The target is an acyl-CoA dehydrogenase family protein from Streptomyces, possibly a single domain of it. Its site consists of an acidic helical face and a neighboring loop.

Target sequence: MDFAFGEEDEAFRTEARSWLAGHAGSGWERRAWERVLGKAGWIGLGWGEGGYGNRTATLTQQVVWAEEYARSGAPPRSGHIGEKLLAPTLLAHGSAEQKARFLPPIASGEELWSQ

Starting nanobody (VHH): EVQLLESGGGLVQAGDSLRLSCAASGRTSNILSMGWFRQAPGKEREFVAAIIWSVGKAYYADSVKGRFTISRDNAKNTVYLQMNSLKPEDTAIYYCAARGPRGPFRVMSEESYAYWGQGTQVTVSS

The predicted pose of the binder on its target:
Amino acid sequence: MDFAFGEEDEAFRTEARSWLAGHAGSGWERRAWERVLGKAGWIGLGWGEGGYGNRTATLTQQVVWAEEYARSGAPPRSGHIGEKLLAPTLLAHGSAEQKARFLPPIASGEELWSQ
Amino acid sequence: EVQLLESGGGLVQAGDSLRLSCAASGRTSNILSMGWFRQAPGKEREFVAAIIWSVGKAYYADSVKGRFTISRDNAKNTVYLQMNSLKPEDTAIYYCAARGPRGPFRVMSEESYAYWGQGTQVTVSS
């Protein structure tokens, strides 16, 4: 079988839900929240490649993360242009030097690429 | 670096119980789960049980459900595997393993586990 939420996906949900419950209710300023997310490895789950401070996740796990994030009361994301637009472009087309320079600050939540 | 130290293995009769312990030391603050894998002679290493550290939720291989119980002691960074109703098929080297924040999120797969103990032998005679 090539899909459906299985026991591993529910384990991932349990970890995500627990982490969000422990962190999301603290009234974070939006830039500080991005750093909290990045330090825990949650930025860049969908990059398909690790090593920049990000974790990697399957597509199903990315869906689980989005669901748990939406229900958690966490602040709206403010780094999604860097994570969802710039980083994939760099991963597909960037030199090793460009990736090494630009991906880690996006993964850590230290650089936001929108206002 | 995380170091893992197993203890509690040995030789027992079918139907007996054993309790394994695994103490973690070093940089333990980032352990996301701990678990047990086993390798019988001539076989690949297989998942036995794991526990998600933050919530204490346990997962088991089908072959051990109802017989084995994994538990944790957060203060000692230690996991335990209580093995009841042991069968000769449970004979294996049992490895403690710990999953950190950088690997895949697959709690029951050895590829997600970055840190491994040396293993402890469990032998169940008929």

All structures and binding effects here are inferred by computation, not observed. Numbering is sequential along each chain.

At the start, the binder's CDR2 lays Ile52, Ser54 and Tyr59 along the target helix between Glu7 and Ser18. In CDR3, Arg99 forms a salt bridge with target Glu15, and the backbone hydrogen-bonds to target Glu8, Arg55 and Gln61.

The first mutant combines p.Leu32Phe in CDR1 with p.Arg106Tyr in CDR3. Leu32 only grazes target Glu15 and Arg55, as Arg106 does target Glu8. It ranks worse than the start, which remains the incumbent. No reliable pose emerges, so the contacts cannot say which aromatic ring is responsible.

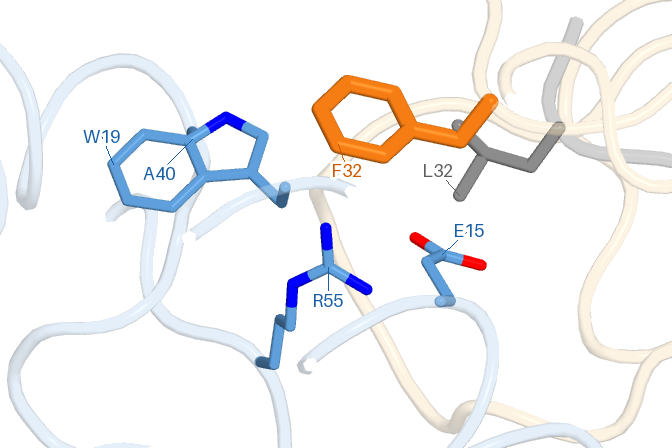
Binder p.Leu32Phe is shown with the old side chain gray, the new one orange, and target Glu15, Trp19, Ala40 and Arg55 blue. Dashes in these pictures mark polar contacts in a single prediction; the text counts only contacts that most of the models share.

Next come p.Leu32Glu and p.Tyr59Trp. Leu32 lies at the edge of the interface, while Tyr59 rests against target Glu7 and Ala11. This mutant is predicted to bind better and becomes the incumbent. Glu32 forms a salt bridge with target Arg55, despite lying against the like-charged target Glu15, and Trp59 extends its packing to target Thr14. Elsewhere, binder Arg102 gains hydrogen bonds to the target backbone, while binder Ile52 and Phe105 lose some packing. The charge pair and the broader ring may both help.

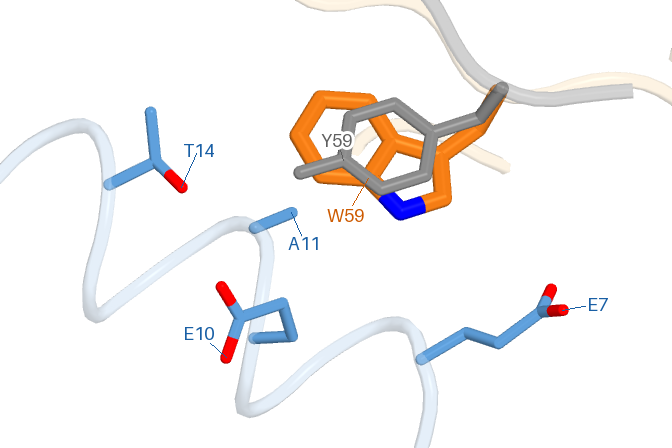
Binder p.Tyr59Trp is shown with target Glu7, Glu10, Ala11 and Thr14.

In CDR3, p.Pro101Phe accompanies p.Phe105Tyr. The Pro101 backbone hydrogen-bonds to target Arg55; Phe105 contacts target Ala11, Phe12 and Glu15, and its backbone bonds to target Gln61. The pair ranks far worse and cannot be placed with confidence. Losing proline may loosen the loop, or the added hydroxyl may fit poorly in a partly nonpolar spot.

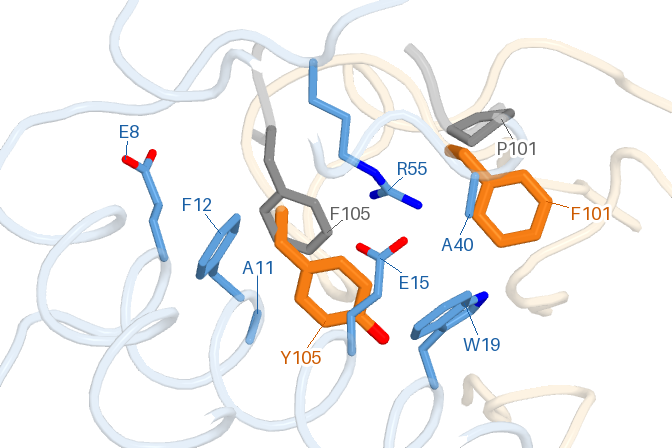
Binder p.Phe105Tyr and p.Pro101Phe appear with target residues including Phe12, Glu15, Ala40 and Arg55.

Another CDR3 mutant carries p.Pro104Tyr and p.Met108Asn. Pro104 brushes target Thr56, while Met108 lies against target Glu7 and Glu8 and bonds to the latter through its backbone. The calculation strongly disfavors it and leaves its pose uncertain. The shorter, polar asparagine may forfeit methionine's packing, and the proline may be needed for loop shape.

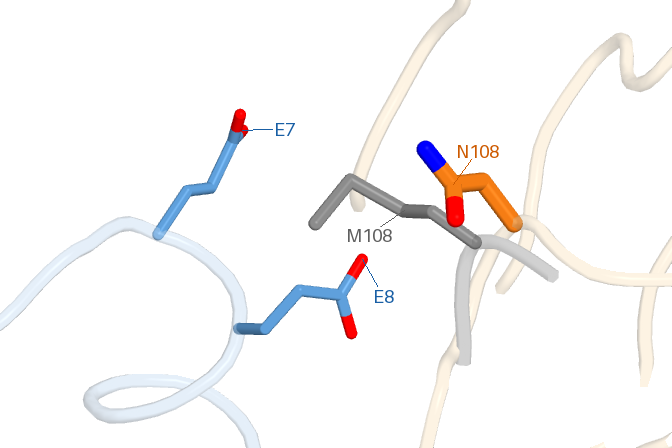
Binder p.Met108Asn is shown with target Glu7 and Glu8.

The substitutions p.Ser54Asp and p.Gly103Arg alter two hydrogen-bonding positions. Ser54 bonds to target Ser18, and Gly103 pairs backbone to backbone with target Asn54 and Thr56. Predicted binding is far worse, with no dependable pose. Aspartate may be repelled by the acidic helix, and arginine may crowd the close approach that glycine allows.

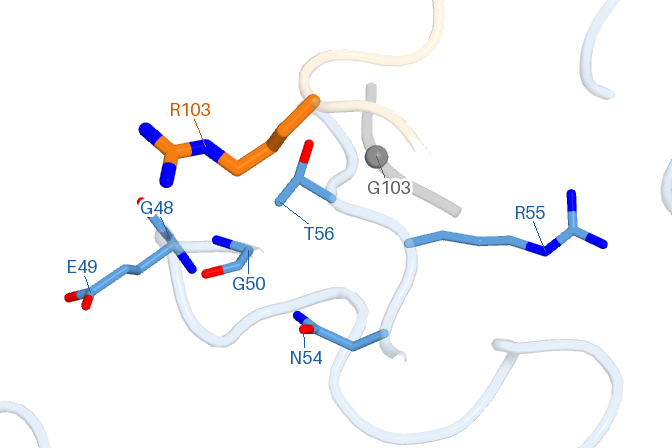
Binder p.Gly103Arg is overlaid on the incumbent's pose near target Asn54, Arg55 and Thr56.

Position 54 changes again with p.Ser54Arg, joined by p.Val107Ile. Ser54 has its bond to target Ser18; Val107 touches target Ala11 and bonds through its backbone to target Glu8. The mutant ranks better, and both substitutions are carried forward. Arg54 keeps the hydrogen bond, packs against target Ser18 and Trp19, and forms a salt bridge with target Glu15. Ile107 repeats valine's contacts, and binder Ile52 regains target Ala11. A long, positive side chain plausibly suits the acidic helix, though its effect is not separated from isoleucine's.

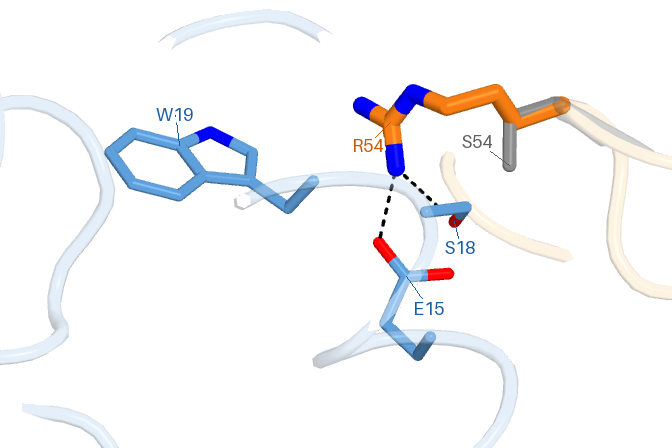
Binder p.Ser54Arg is shown with target Glu15, Ser18 and Trp19.

With p.Glu32Leu and p.Trp59Tyr, two starting residues return. In the incumbent, Glu32 pairs with target Arg55 and Trp59 covers target Glu7 and Ala11. The reversion is disfavored by the calculation. Leu32 touches target Glu15 but makes no salt bridge, while Tyr59 keeps both of tryptophan's partners. Target Glu15 switches from binder Arg54 to Arg99, and some packing against target Thr14 and Trp19 disappears. This again suggests that Glu32 and Trp59 are useful as a pair.

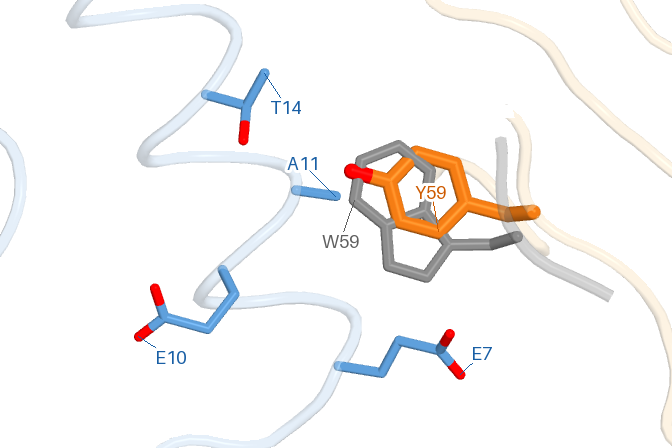
Binder p.Trp59Tyr is shown with target Glu7, Glu10, Ala11 and Thr14.

In CDR2, p.Val55Leu comes with p.Trp59Arg. Val55 makes only glancing contact with target Thr14 and Ser18, and Trp59 sits over target Glu7 and Ala11. The mutant is predicted to bind far worse, and no trustworthy pose results. Despite the nearby acids, position 59 may need a broad ring more than a positive charge, although leucine could also be at fault.

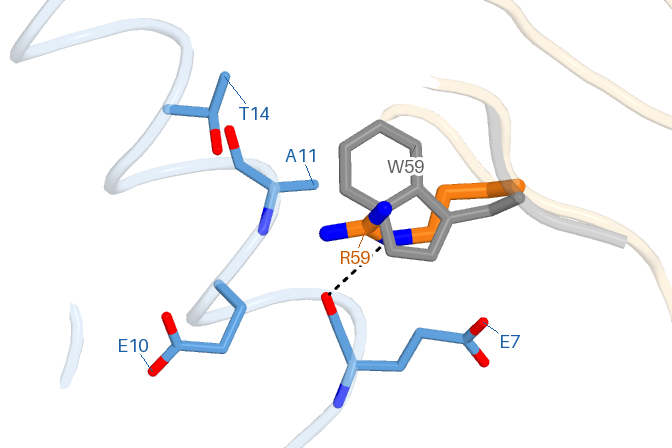
Binder p.Trp59Arg is shown with target Glu7, Glu10, Ala11 and Thr14.

The pair p.Phe105Lys and p.Ile107Arg adds positive charge to CDR3. Both old side chains contact target Ala11, and Phe105 also meets target Phe12 and Glu15. It ranks far worse, with its placement unresolved. Burying charges against this small nonpolar patch is a likely cost.

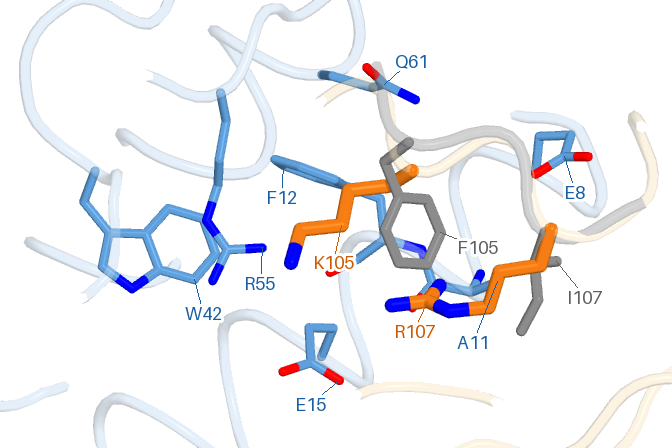
Binder p.Phe105Lys and p.Ile107Arg are overlaid on the incumbent's pose near target Glu8, Ala11, Phe12 and Glu15.

The next mutant joins p.Pro101Lys to p.Ile107Arg, at positions whose backbones bond to target Arg55 and Glu8, respectively. The calculation strongly disfavors it and finds no convincing pose. Arg107 is common to this mutant and the previous one, which casts suspicion on it without isolating it.

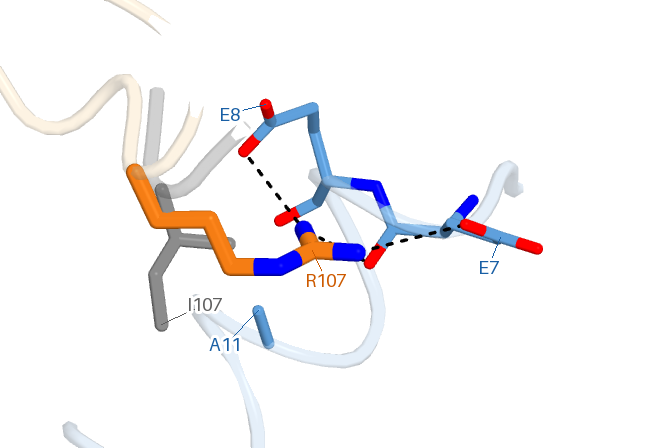
Binder p.Ile107Arg is shown with target Glu7, Glu8 and Ala11.

Two CDR3 arginines are replaced in p.Arg102Tyr and p.Arg106Gly. Arg102 hydrogen-bonds to the backbone of target Lys39 and Gly53, whereas Arg106 hardly reaches target Glu8. This mutant ranks far worse, and its contacts cannot be assigned. Less positive charge may weaken attraction to the acidic site, and glycine may make the loop too mobile.

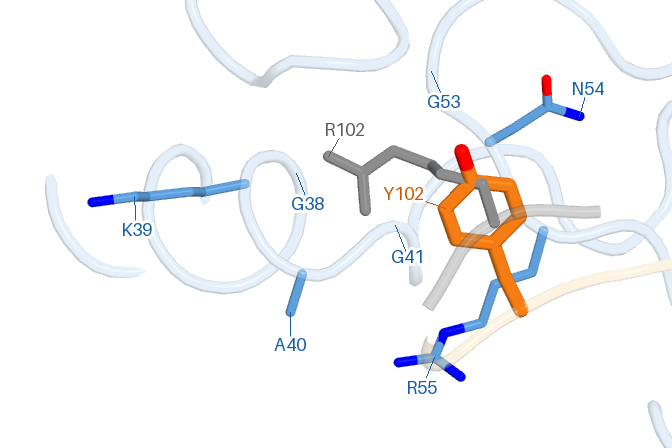
Binder p.Arg102Tyr is overlaid on the incumbent's pose near target Lys39, Gly53 and Asn54.

Next, p.Glu32Ile and p.Trp59Tyr replace the partner of target Arg55 and the ring over target Glu7 and Ala11. Binding is predicted to be far worse, with no reliable pose. The earlier, less damaging reversion differs only in having leucine at position 32, so isoleucine's branching near the backbone may add a penalty to the lost salt bridge.

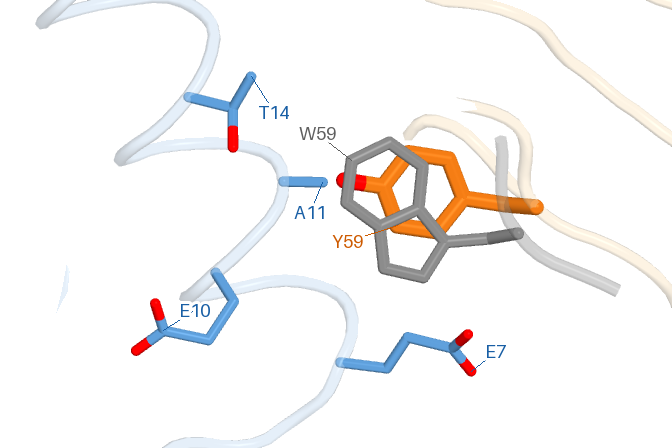
Binder p.Trp59Tyr appears beside target Glu7, Glu10, Ala11 and Thr14.

With p.Arg102Gly and p.Arg106Gly, the side chains reaching target Lys39 and Gly53 and skimming target Glu8 are removed altogether. The mutant is heavily disfavored by the calculation, and its pose is uncertain. Two extra glycines could leave CDR3 too flexible to present its backbone to the target.

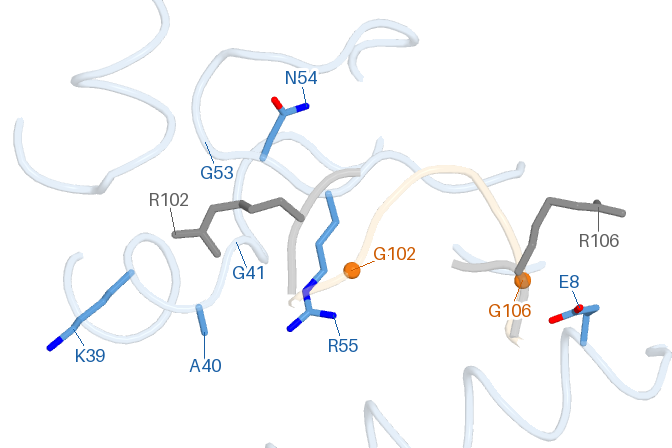
Binder p.Arg102Gly and p.Arg106Gly are overlaid on the incumbent's pose near target Glu8, Lys39 and Gly53.

Another mutant combines p.Arg102Thr with p.Phe105Ala. Arg102 bonds to target Lys39 and Gly53, and Phe105 lies against target Ala11, Phe12 and Glu15. It is favored by the calculation and becomes the incumbent. Thr102 rests against target Gly53 and Asn54. Ala105 retains target Phe12 and Gln61 as partners and adds a backbone-to-backbone hydrogen bond with target Thr56. Binder Pro101 now meets target Ala40, binder Arg106 settles against target Glu8, and binder Arg99 takes over the target Glu15 salt bridge from Arg54. The smaller side chains may together let CDR3 sit closer. Since Arg102 is replaceable here, p.Arg106Gly becomes the likelier cause of the two earlier losses that included it.

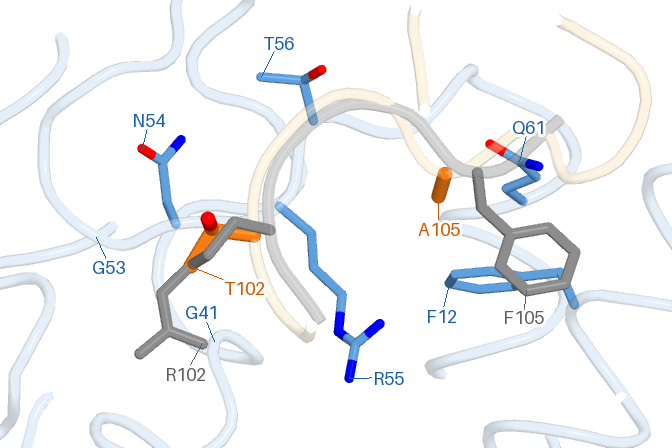
Binder p.Phe105Ala and p.Arg102Thr appear with target residues including Phe12, Gly53, Asn54, Thr56 and Gln61.

The adjacent substitutions p.Arg106Trp and p.Ile107Val follow. Arg106 lies against target Glu8, and Ile107 against target Ala11. The mutant ranks far worse and yields no credible pose. Valine made the same contacts as isoleucine in earlier designs, so trading a positive charge for a bulky ring beside target Glu8 is the more probable cause.

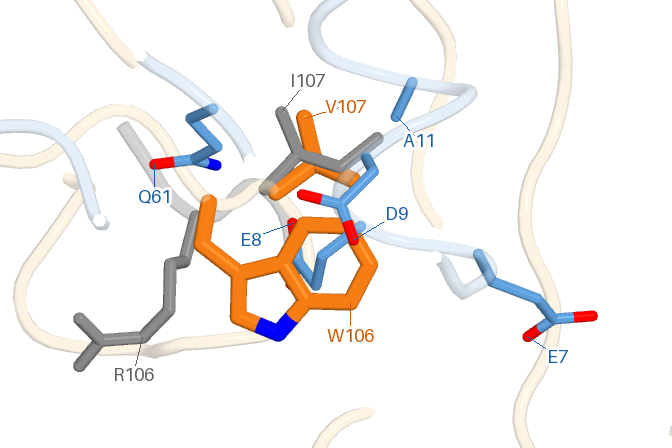
Binder p.Arg106Trp and p.Ile107Val are overlaid on the incumbent's pose near target Glu7, Glu8 and Ala11.

In p.Ala105Gly and p.Arg106Ile, the old side chains touch target Phe12 and Glu8, respectively. This pair is predicted to bind far worse, with no settled placement. Glycine removes the remaining methyl group and may loosen the hydrogen-bonded backbone, while isoleucine offers no charge to complement the glutamate.

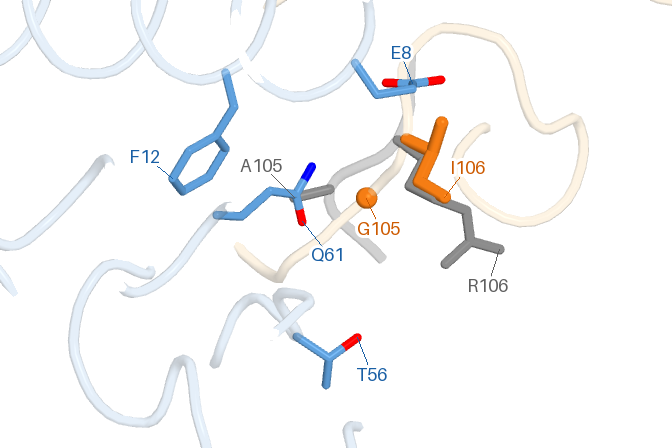
Binder p.Ala105Gly and p.Arg106Ile are overlaid on the incumbent's pose near target Glu8, Phe12, Thr56 and Gln61.

The substitutions p.Trp59His and p.Pro101Asp span CDR2 and CDR3. Trp59 now covers target Glu7, Ala11 and Thr14, while Pro101 touches target Ala40 and bonds to target Arg55. The calculation strongly disfavors the mutant and cannot place it reliably. Histidine offers less packing surface, and aspartate gives up proline's rigidity; either could explain the result.

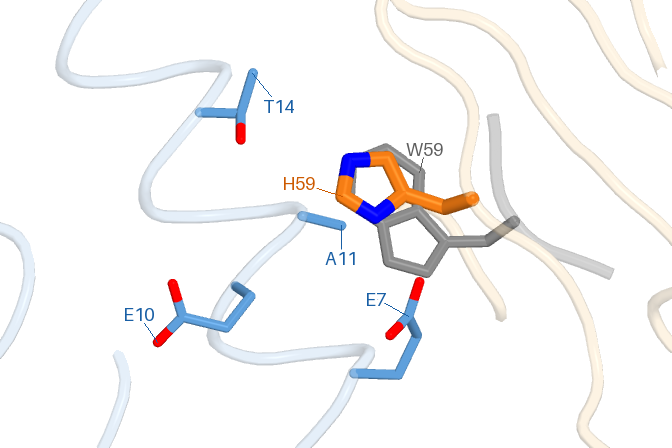
Binder p.Trp59His is shown with target Glu7, Glu10, Ala11 and Thr14.

The best design overall carries p.Leu32Glu, p.Ser54Arg, p.Tyr59Trp, p.Arg102Thr, p.Phe105Ala and p.Val107Ile. It ranks far better than the start, and its interface is predicted with moderate confidence.

Final sequence: EVQLLESGGGLVQAGDSLRLSCAASGRTSNIESMGWFRQAPGKEREFVAAIIWRVGKAWYADSVKGRFTISRDNAKNTVYLQMNSLKPEDTAIYYCAARGPTGPARIMSEESYAYWGQGTQVTVSS

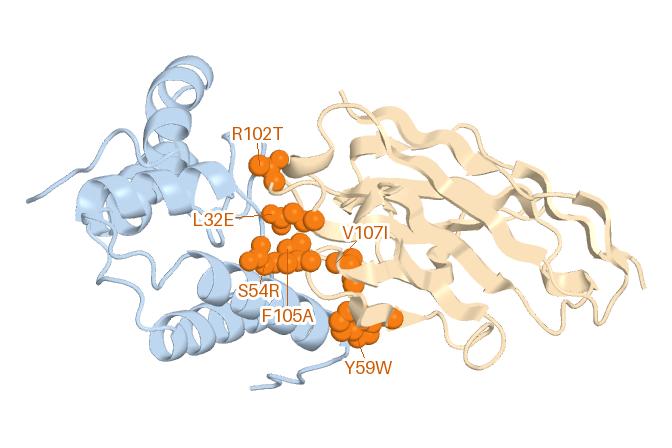
The whole final complex shows the target in pale blue and the binder in pale orange, with side chains that differ from the start as orange spheres.

Against this target, the predictions favor a binder that covers the acidic helix and fits its CDR3 backbone against the neighboring loop. Along the helix, they favor a broad aromatic ring at binder position 59 and nonpolar packing from Ile52, Ile107 and Met108. Positive side chains sit around that patch: binder Arg54 by target Ser18, Arg99 by target Glu15, Arg106 by target Glu8, and framework Lys65 by target Glu7. Toward the target loop, they favor an acid at binder position 32 to meet target Arg55, and a compact CDR3 stretch of Pro101, Thr102, Gly103, Pro104 and Ala105.

Because substitutions come in pairs, most single-position preferences remain inferences. The predictions disfavor mutants that put charge at binder positions 105 or 107, replace Trp59, Arg106 or Met108, enlarge Gly103, remove the CDR3 prolines, or add glycines to that loop.